Biochemist: The target is the regulatory protein RecX from Saccharospirillum, and the binder is a 78-residue minibinder.

The target sequence is MADTPWNSALNLLARREHSRVELARKLEQRFPDQPEAITEALDRLMEQGLQDDQRFAEAFFRSQLERNRGPIRIRHEARQKGIAEAMESQLAESDVDWYKLALDVATRKLGRDDPSQPKVQARLARFLAYRGFDGECVRNVLSQLRETPSSDDFEFVD

The starting design is MPGLSEEAKKKLRENEEKAEILEERIKELRKKVEKVPERKKKRLQHRLKVIQVQVEIGSEQMLKKAEKDLEEVQKEVE

Predicted structure:
């Protein structure tokens, strides 16, 4: 009735990419008495290109960007998945403008609120920090929002 | 198939027939995936590569999972 580590890993990978560490943890949970079979399966999967940490890191990086996450959070998540080095390669090769991404996200979060109010500034700072943008980026974004003319000025004229 | 009951033999034949059907679905989906936007293409091609291995194993459980996974890929190319 029990399947093999190889078959179980295939079923997991058929649904989505996994890092080696993530896949190993799931296989160890299902087959706690078969550590050698798990290692052999993971090595075979890598040799056949069915599992690849670099490919996982590429997909994971893109999914994090789609969720508007900053580099601090992306690095943290990558360490948890055992792909820290692969993710550093992704970050080094990327041309993402983290300031522009943070500004876009903060602008949408701001909505119609007054960006000069200390409560609004504090809320946006916490929001951006939670999403993983660094302090310099957060400070620059908040400064830019305070300097930007309100869209209400244009509606008032009309 | 010496030593197998008549029910086991019937199940094996059913699995072989299902595997052939899924192989044809994979071929059709590979063609459709070639036409999807580039951002989806690599991921879906890789999913089909893994699903192909599930079908090659050919057990009832693997074929059931492969069929479900192929339905998901189908929806993404439609």
């Amino acid at each position: 009735m029990a399947d093999t580590p190889w078959n179980s890993a295939l079923n997991l990978l058929a649904r989505r990419e996994h890092s080696r560490v993530e896949l190993a943890r799931k296989l160890e949970q299902r087959f706690p008495d078969q550590p050698e079979a798990i290692t052999e399966a993971l090595d075979r999967l890598m040799e056949q290109g069915l599992q690849d940490d670099q490919r996982f890191a590429e997909a994971f990086f893109r999914s994090q960007l789609e969720r508007n996450r900053g580099p601090i959070r992306i690095r943290h998540e990558a360490r948890q998945k055992g792909i820290a080095e692969a993710m550093e390669s992704q970050l080094a090769e990327s041309d993402v403008d983290w300031y522009k991404l943070a500004l876009d996200v903060a602008t949408r979060k701001l909505g119609r609120d007054d960006p000069s109010q200390p409560k609004v500034q504090a809320r946006l700072a916490r929001f951006l920090a939670y999403r993983g943008f660094d302090g310099e980026c957060v400070r620059n974004v908040l400064s830019q929002l305070r300097e930007t003319p309100s869209s209400d000025d244009f509606e008032f004229v009309d | 198939m010496p030593g197998l009951s008549e029910e086991a033999k019937k199940k094996l034949r059913e699995n072989e027939e299902k595997a052939e059907i899924l192989e044809e679905r994979i071929k059709e989906l590979r063609k459709k995936v070639e036409k999807v936007p580039e951002r989806k293409k690599k991921r879906l091609q890789h999913r089909l590569k893994v699903i192909q291995v599930q079908v090659e194993i050919g057990s009832e459980q693997m074929l059931k999972k492969a069929e479900k996974d192929l339905e998901e890929v189908q929806k993404e190319v439609e």

How does it sit?

Structural biologist: All the structures and binding effects here come from computational prediction, with no laboratory measurement behind them. The binder presents its second and third helices to the target. On helix 2, V50 lies against the target's L10, L13 and A14, with V53 also at L10. Around them, the binder's K42, H46, R47, K49 and Q54 make polar contacts. On helix 3, M62 and K65 meet the target near N11, while D69 and E72 form salt bridges with its R15.

Biochemist: What does M to T at position 62 do to binding?

Structural biologist: It is predicted to impair binding severely. The methionine reaches from helix 3 to the target's N7, L10 and N11, and with threonine the binder has no reliable placement. A short, branched side chain probably cannot span that distance.

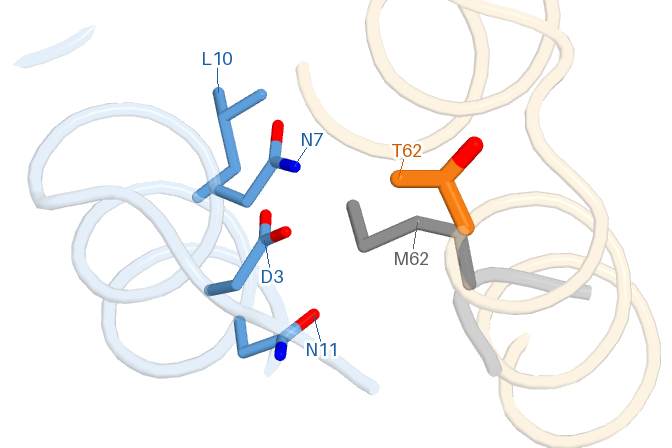
M to T at binder position 62 near the target's D3, N7, L10 and N11, with the old side chain gray, the new one orange and target residues blue. Only one of the repeated predictions is pictured each time, with dashes for its possible hydrogen bonds; some don't hold up in repeat predictions, and the text doesn't count them.

Biochemist: With M to K at position 62, is binding tighter or looser than for the baseline, our best design so far?

Structural biologist: Far looser, by prediction, and again the pose is uncertain. Lysine has roughly methionine's reach but would bring a charge close to the target's L10. Together, these candidates suggest that the position needs both length and nonpolar character.

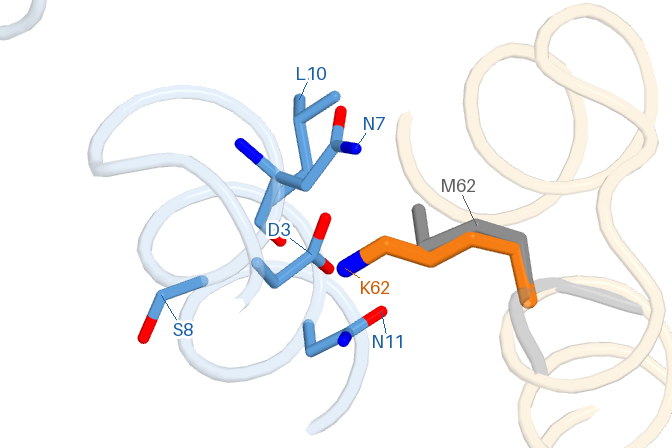
M to K at position 62, laid onto the earlier design's pose, with the target's D3, N7, S8, L10 and N11.

Biochemist: How does V to I at position 53 affect affinity?

Structural biologist: Predicted affinity falls sharply. This helix 2 valine rests against the target's L10, whereas the isoleucine candidate finds no convincing way to dock. The chemistry hardly changes, so I suspect there is no room for the extra carbon.

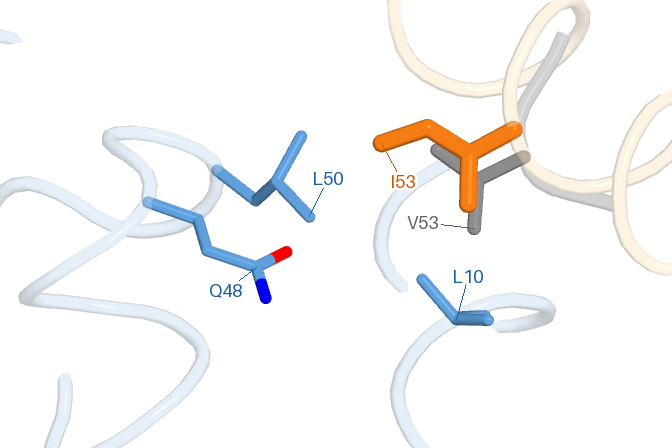
V to I at position 53, with the target's L10, Q48 and L50.

Biochemist: Would V to M at position 50 be a step backward?

Structural biologist: Yes, modelled binding worsens greatly. The valine on helix 2 fits against the target's L10, L13 and A14, a nonpolar patch. Methionine is nonpolar too, but yields no trustworthy complex. Its length may hold the helices apart.

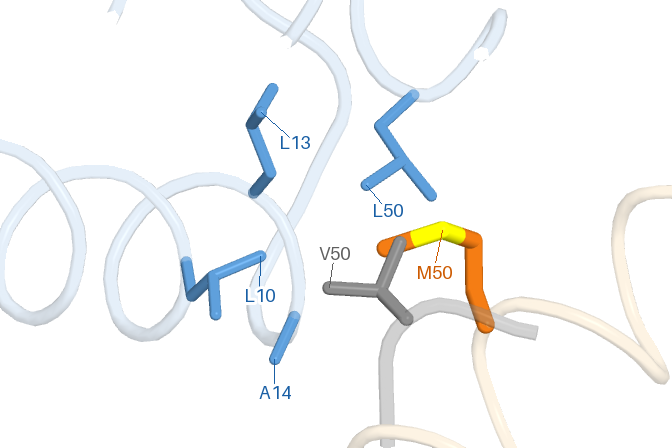
V to M at position 50, with the target's L10, L13, A14 and L50.

Biochemist: Explain what K to E at position 42 does.

Structural biologist: It leaves predicted binding about unchanged. The lysine, on helix 2, forms a salt bridge with the target's E58. Glutamate gives that up and only grazes the target's R55 and R62. Since reversing the charge is tolerated, the bridge seems dispensable, though we keep the baseline's lysine.

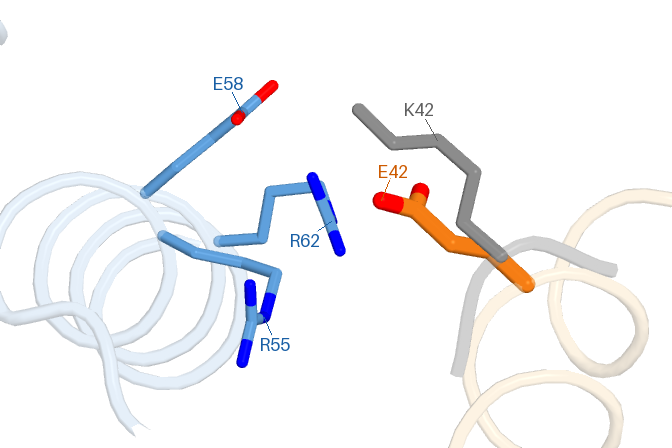
K to E at position 42, with the target's R55, E58 and R62.

Biochemist: Does K to Y at position 49 tighten or loosen binding?

Structural biologist: It is expected to loosen it a great deal. From helix 2, the lysine hydrogen-bonds to the backbone of the target's Q48 and leans on its L50. With tyrosine, no dependable pose emerges. A rigid ring may be unable to follow the target's surface as a flexible chain does.

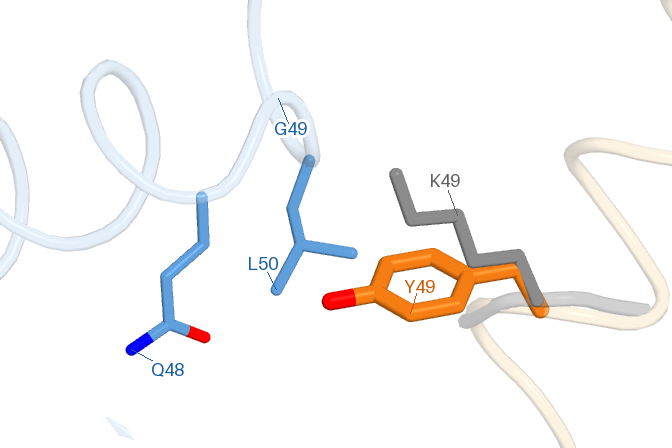
K to Y at position 49, laid onto the earlier design's pose, with the target's Q48, G49 and L50.

Biochemist: Evaluate K to V at position 42.

Structural biologist: Computed affinity decreases. Valine loses the salt bridge to the target's E58 and makes no lasting contact of its own, and the binder's M62 slips off the target's N11. The bridge alone is an unlikely explanation, because glutamate loses it harmlessly. Perhaps valine, which favors helices less than either lysine or glutamate, unsettles helix 2.

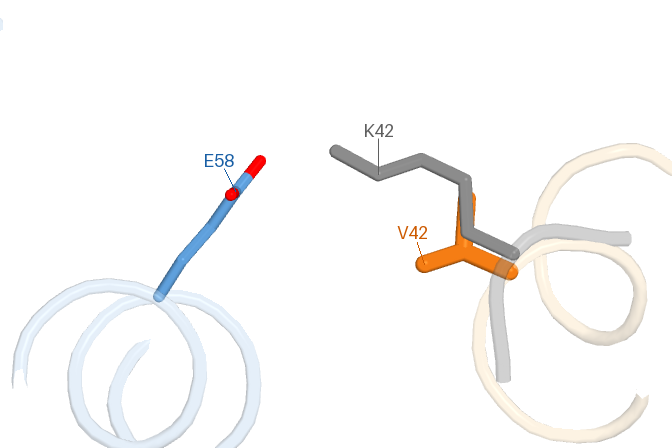
K to V at position 42, with the target's E58.

Biochemist: Is V to I at position 50 a setback?

Structural biologist: Yes, a large one in the prediction. Isoleucine keeps valine's contacts with the target's L10, L13 and A14 and also reaches its L50, so the contacts alone don't explain the loss. As with methionine, extra bulk may spoil a close fit. Touching more of the target need not help.

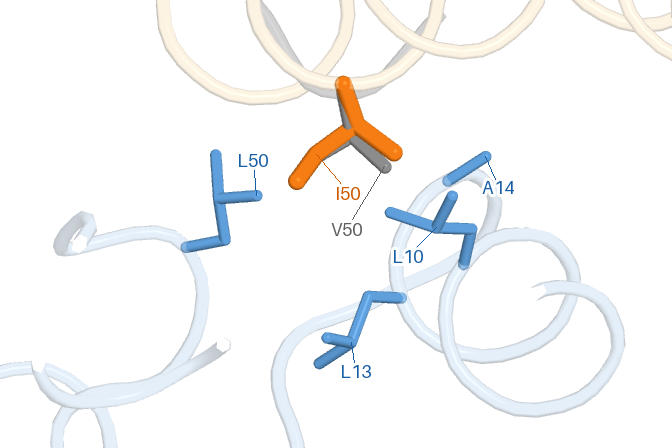
V to I at position 50, with the target's L10, L13, A14 and L50.

Biochemist: What happens to binding with Q to L at position 61?

Structural biologist: The model has it badly impaired. This helix 3 glutamine merely brushes the target's M1, yet with leucine the binder's position becomes uncertain. So slight a contact does not account for so large an effect.

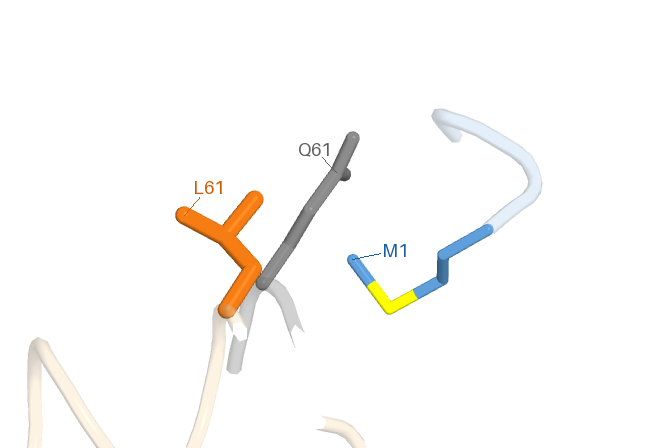
Q to L at position 61, with the target's M1.

Biochemist: Does the candidate with V to F at position 50 hold more tightly or more loosely?

Structural biologist: Much more loosely, as modelled. Where valine nestles against the target's L10, L13 and A14, phenylalanine gives no credible docked arrangement. Methionine, isoleucine and phenylalanine are all hydrophobic and all larger than valine, which points to size as the constraint.

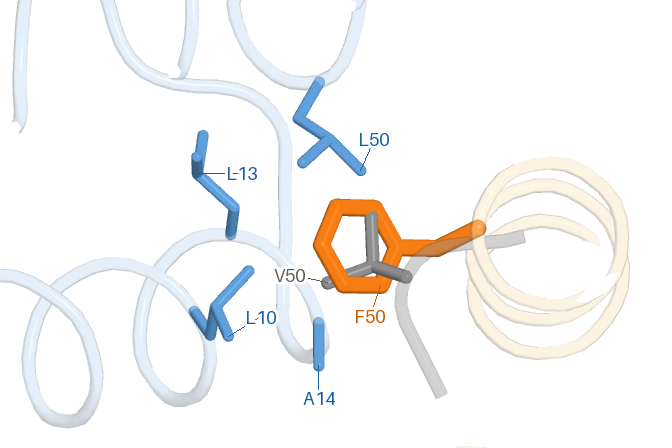
V to F at position 50, with the target's L10, L13, A14 and L50.

Biochemist: What is the effect on affinity of D to G at position 69?

Structural biologist: A steep predicted decrease. The aspartate on helix 3 pairs with the target's R15, while glycine has no side chain to offer. The binder's M62 also loses touch with the target's L10 and N11. Glycine may both remove an anchor and make the helix floppier, which would explain effects two turns away.

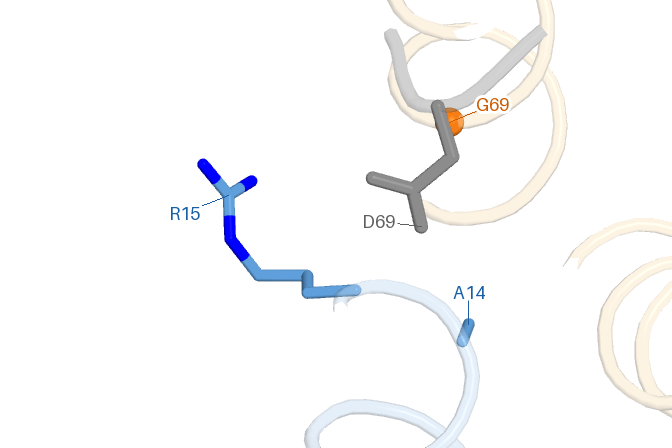
D to G at position 69, with the target's A14 and R15.

Biochemist: Would H to Y at position 46 set the binder back?

Structural biologist: Yes, predicted binding becomes far worse. From helix 2, histidine lies against the target's E17, L50 and R55, hydrogen-bonding to R55 and the L50 backbone. Tyrosine keeps the backbone bond, still touches E17 and R55, and adds L13 and R16. But it loses the R55 hydrogen bond and the packing against L50, and the binder's M62 leaves the target's N11. The larger ring apparently cannot reproduce histidine's geometry.

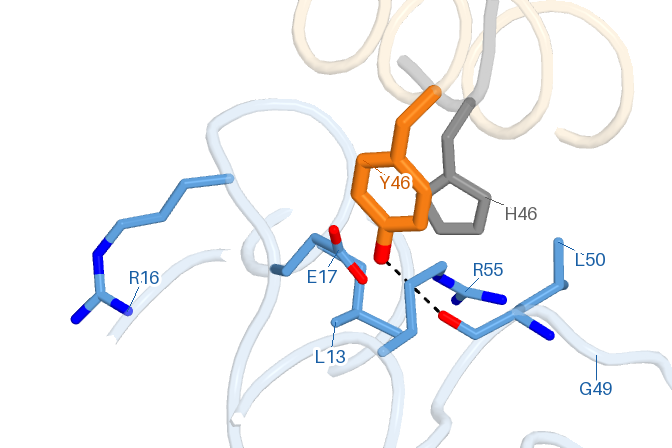
H to Y at position 46, with the target's L13, R16, E17, G49, L50 and R55.

Biochemist: Explain what L to A at position 12 of the binder does.

Structural biologist: It enhances predicted binding, and this candidate becomes the baseline. The position is on helix 1, and neither leucine nor alanine makes a sustained contact with the target, so contacts there cannot explain the gain. The smaller residue might alter how the binder's own helices settle together, but that is conjecture.

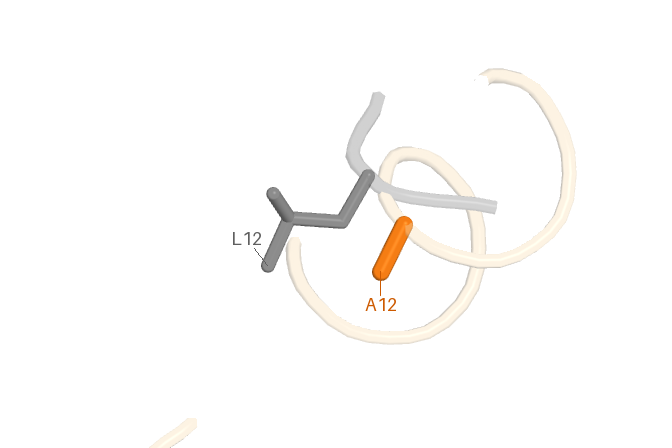
L to A at binder position 12, with no target residue near enough to be drawn.

Biochemist: Against that baseline, is V to A at position 53 tighter or looser?

Structural biologist: Neither; it is expected to bind about as well. In this baseline the valine touches the target's L10 and L50, and alanine retains only L10. Given the earlier isoleucine result, the site seems to tolerate shrinking better than growing. Valine stays.

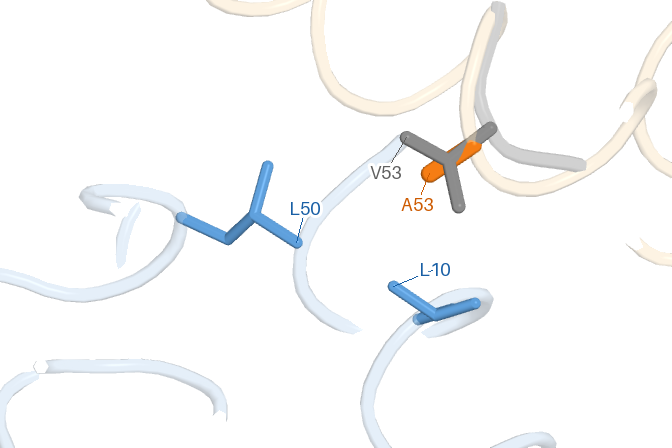
V to A at position 53, with the target's L10 and L50.

Biochemist: Evaluate Q to E at position 54.

Structural biologist: Computed affinity drops heavily. The glutamine on helix 2 hydrogen-bonds to the target's N11. With glutamate, the binder adopts a different pose, in which that residue just skims the target's L50. The side chains are nearly the same shape, so the likely cause is exchanging a neutral amide, which can donate a hydrogen bond, for a charged group that only accepts.

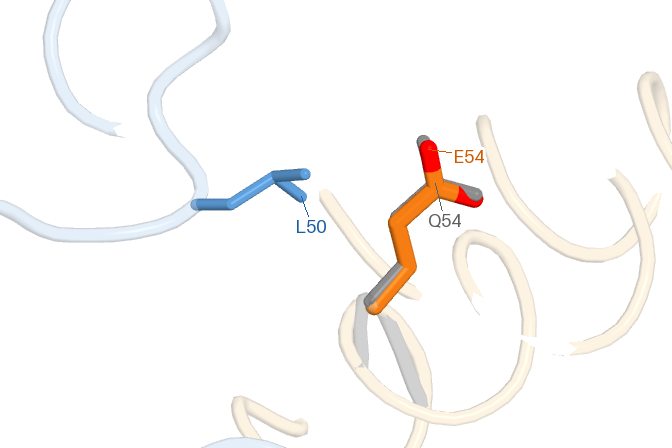
Q to E at position 54, with the old binder laid onto the new pose and the target's L50 drawn.

Biochemist: Would D to H at position 69 be a step backward?

Structural biologist: No, a predicted step forward, and it joins A12 in the baseline. Aspartate's salt bridge to the target's R15 gives way to a histidine that lies against A14 and R15 and hydrogen-bonds to N11. A polar ring can provide packing surface and hydrogen bonding at once. Set beside glycine, this suggests the position needs a side chain that engages the target, but no negative charge.

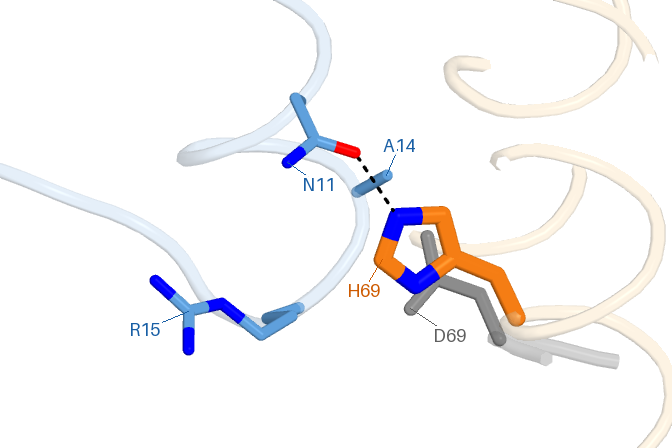
D to H at position 69, with the target's N11, A14 and R15.

Biochemist: What does H to K at position 46 do?

Structural biologist: It strongly impairs modelled binding. Histidine's hydrogen bonds to the target's R55 and L50 backbone disappear, as does its packing against E17 and L50. Lysine lies against R55, placing like charges together, which is probably unfavorable. Elsewhere, the binder's R39 gains a salt bridge to the target's E66, and K49 a hydrogen bond to the Q48 backbone. However, the binder's V53 leaves the target's L50, and Q54 loses its bond to N11.

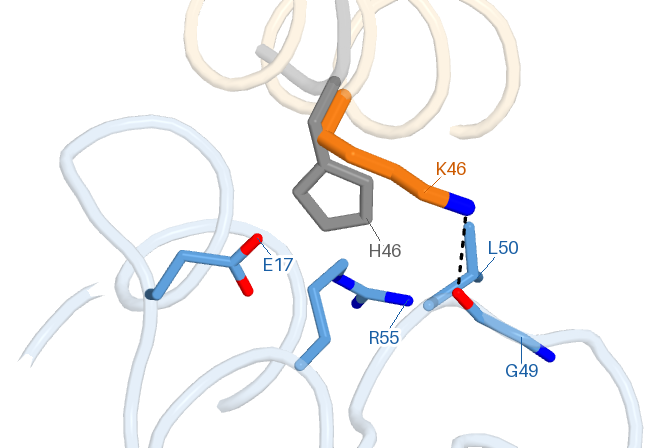
H to K at position 46, with the target's E17, G49, L50 and R55.

Biochemist: Is binding tighter or looser with R to Q at position 39?

Structural biologist: Neither, as predicted; it is about the same. In the baseline this helix 2 arginine has no persistent contact with the target, nor does the glutamine replacing it, so there seems little to gain or lose. We keep arginine.

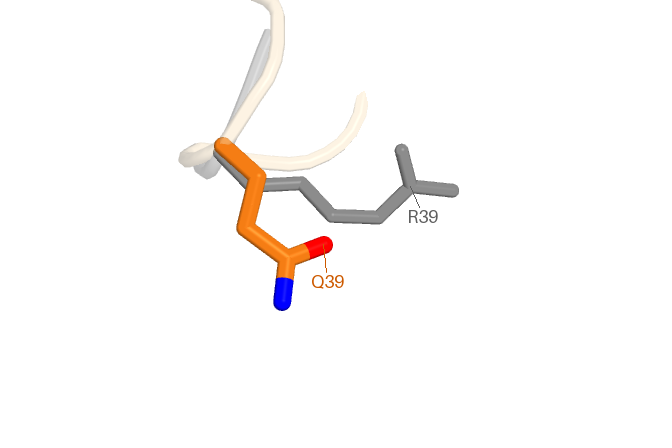
R to Q at position 39, with no target residue near enough to be drawn.

Biochemist: Which design is best overall?

Structural biologist: The one carrying L to A at position 12 and D to H at position 69. It is predicted to bind far better than the starting design, with a confidently modelled interface.

Its sequence is MPGLSEEAKKKARENEEKAEILEERIKELRKKVEKVPERKKKRLQHRLKVIQVQVEIGSEQMLKKAEKHLEEVQKEVE

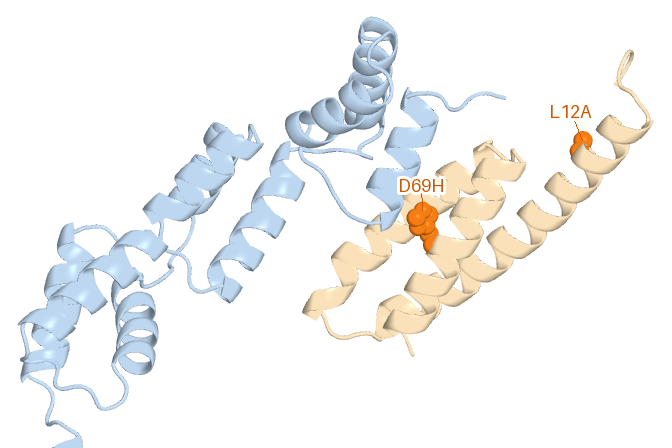
The whole final complex, with the target pale blue, the binder pale orange and the side chains that differ from the start as orange spheres.

Biochemist: So what does this target want from a binder?

Structural biologist: The predictions favor small nonpolar side chains against the target's L10, L13 and A14: valine at binder position 50, and valine or alanine at 53. They favor a long, uncharged methionine at 62, reaching the target's N7 and L10.

Around that center, they favor histidine at 46, hydrogen-bonded to the target's R55 and L50 backbone, and flexible lysine at 49 against L50. The target's N11 is well served by neutral glutamine at 54 and histidine at 69, which also covers A14 and R15. The binder's R47 and K65 contact that same stretch, though no replacement tests them. Alanine at 12 and glutamine at 61 are preferred for reasons the contacts leave open.

The predictions argue against extra bulk at 50 or 53, threonine or lysine at 62, tyrosine at 46 or 49, lysine at 46, glutamate at 54, glycine at 69 and valine at 42. Overall, they reward close fit and well-placed hydrogen bonds more than salt bridges at the edges.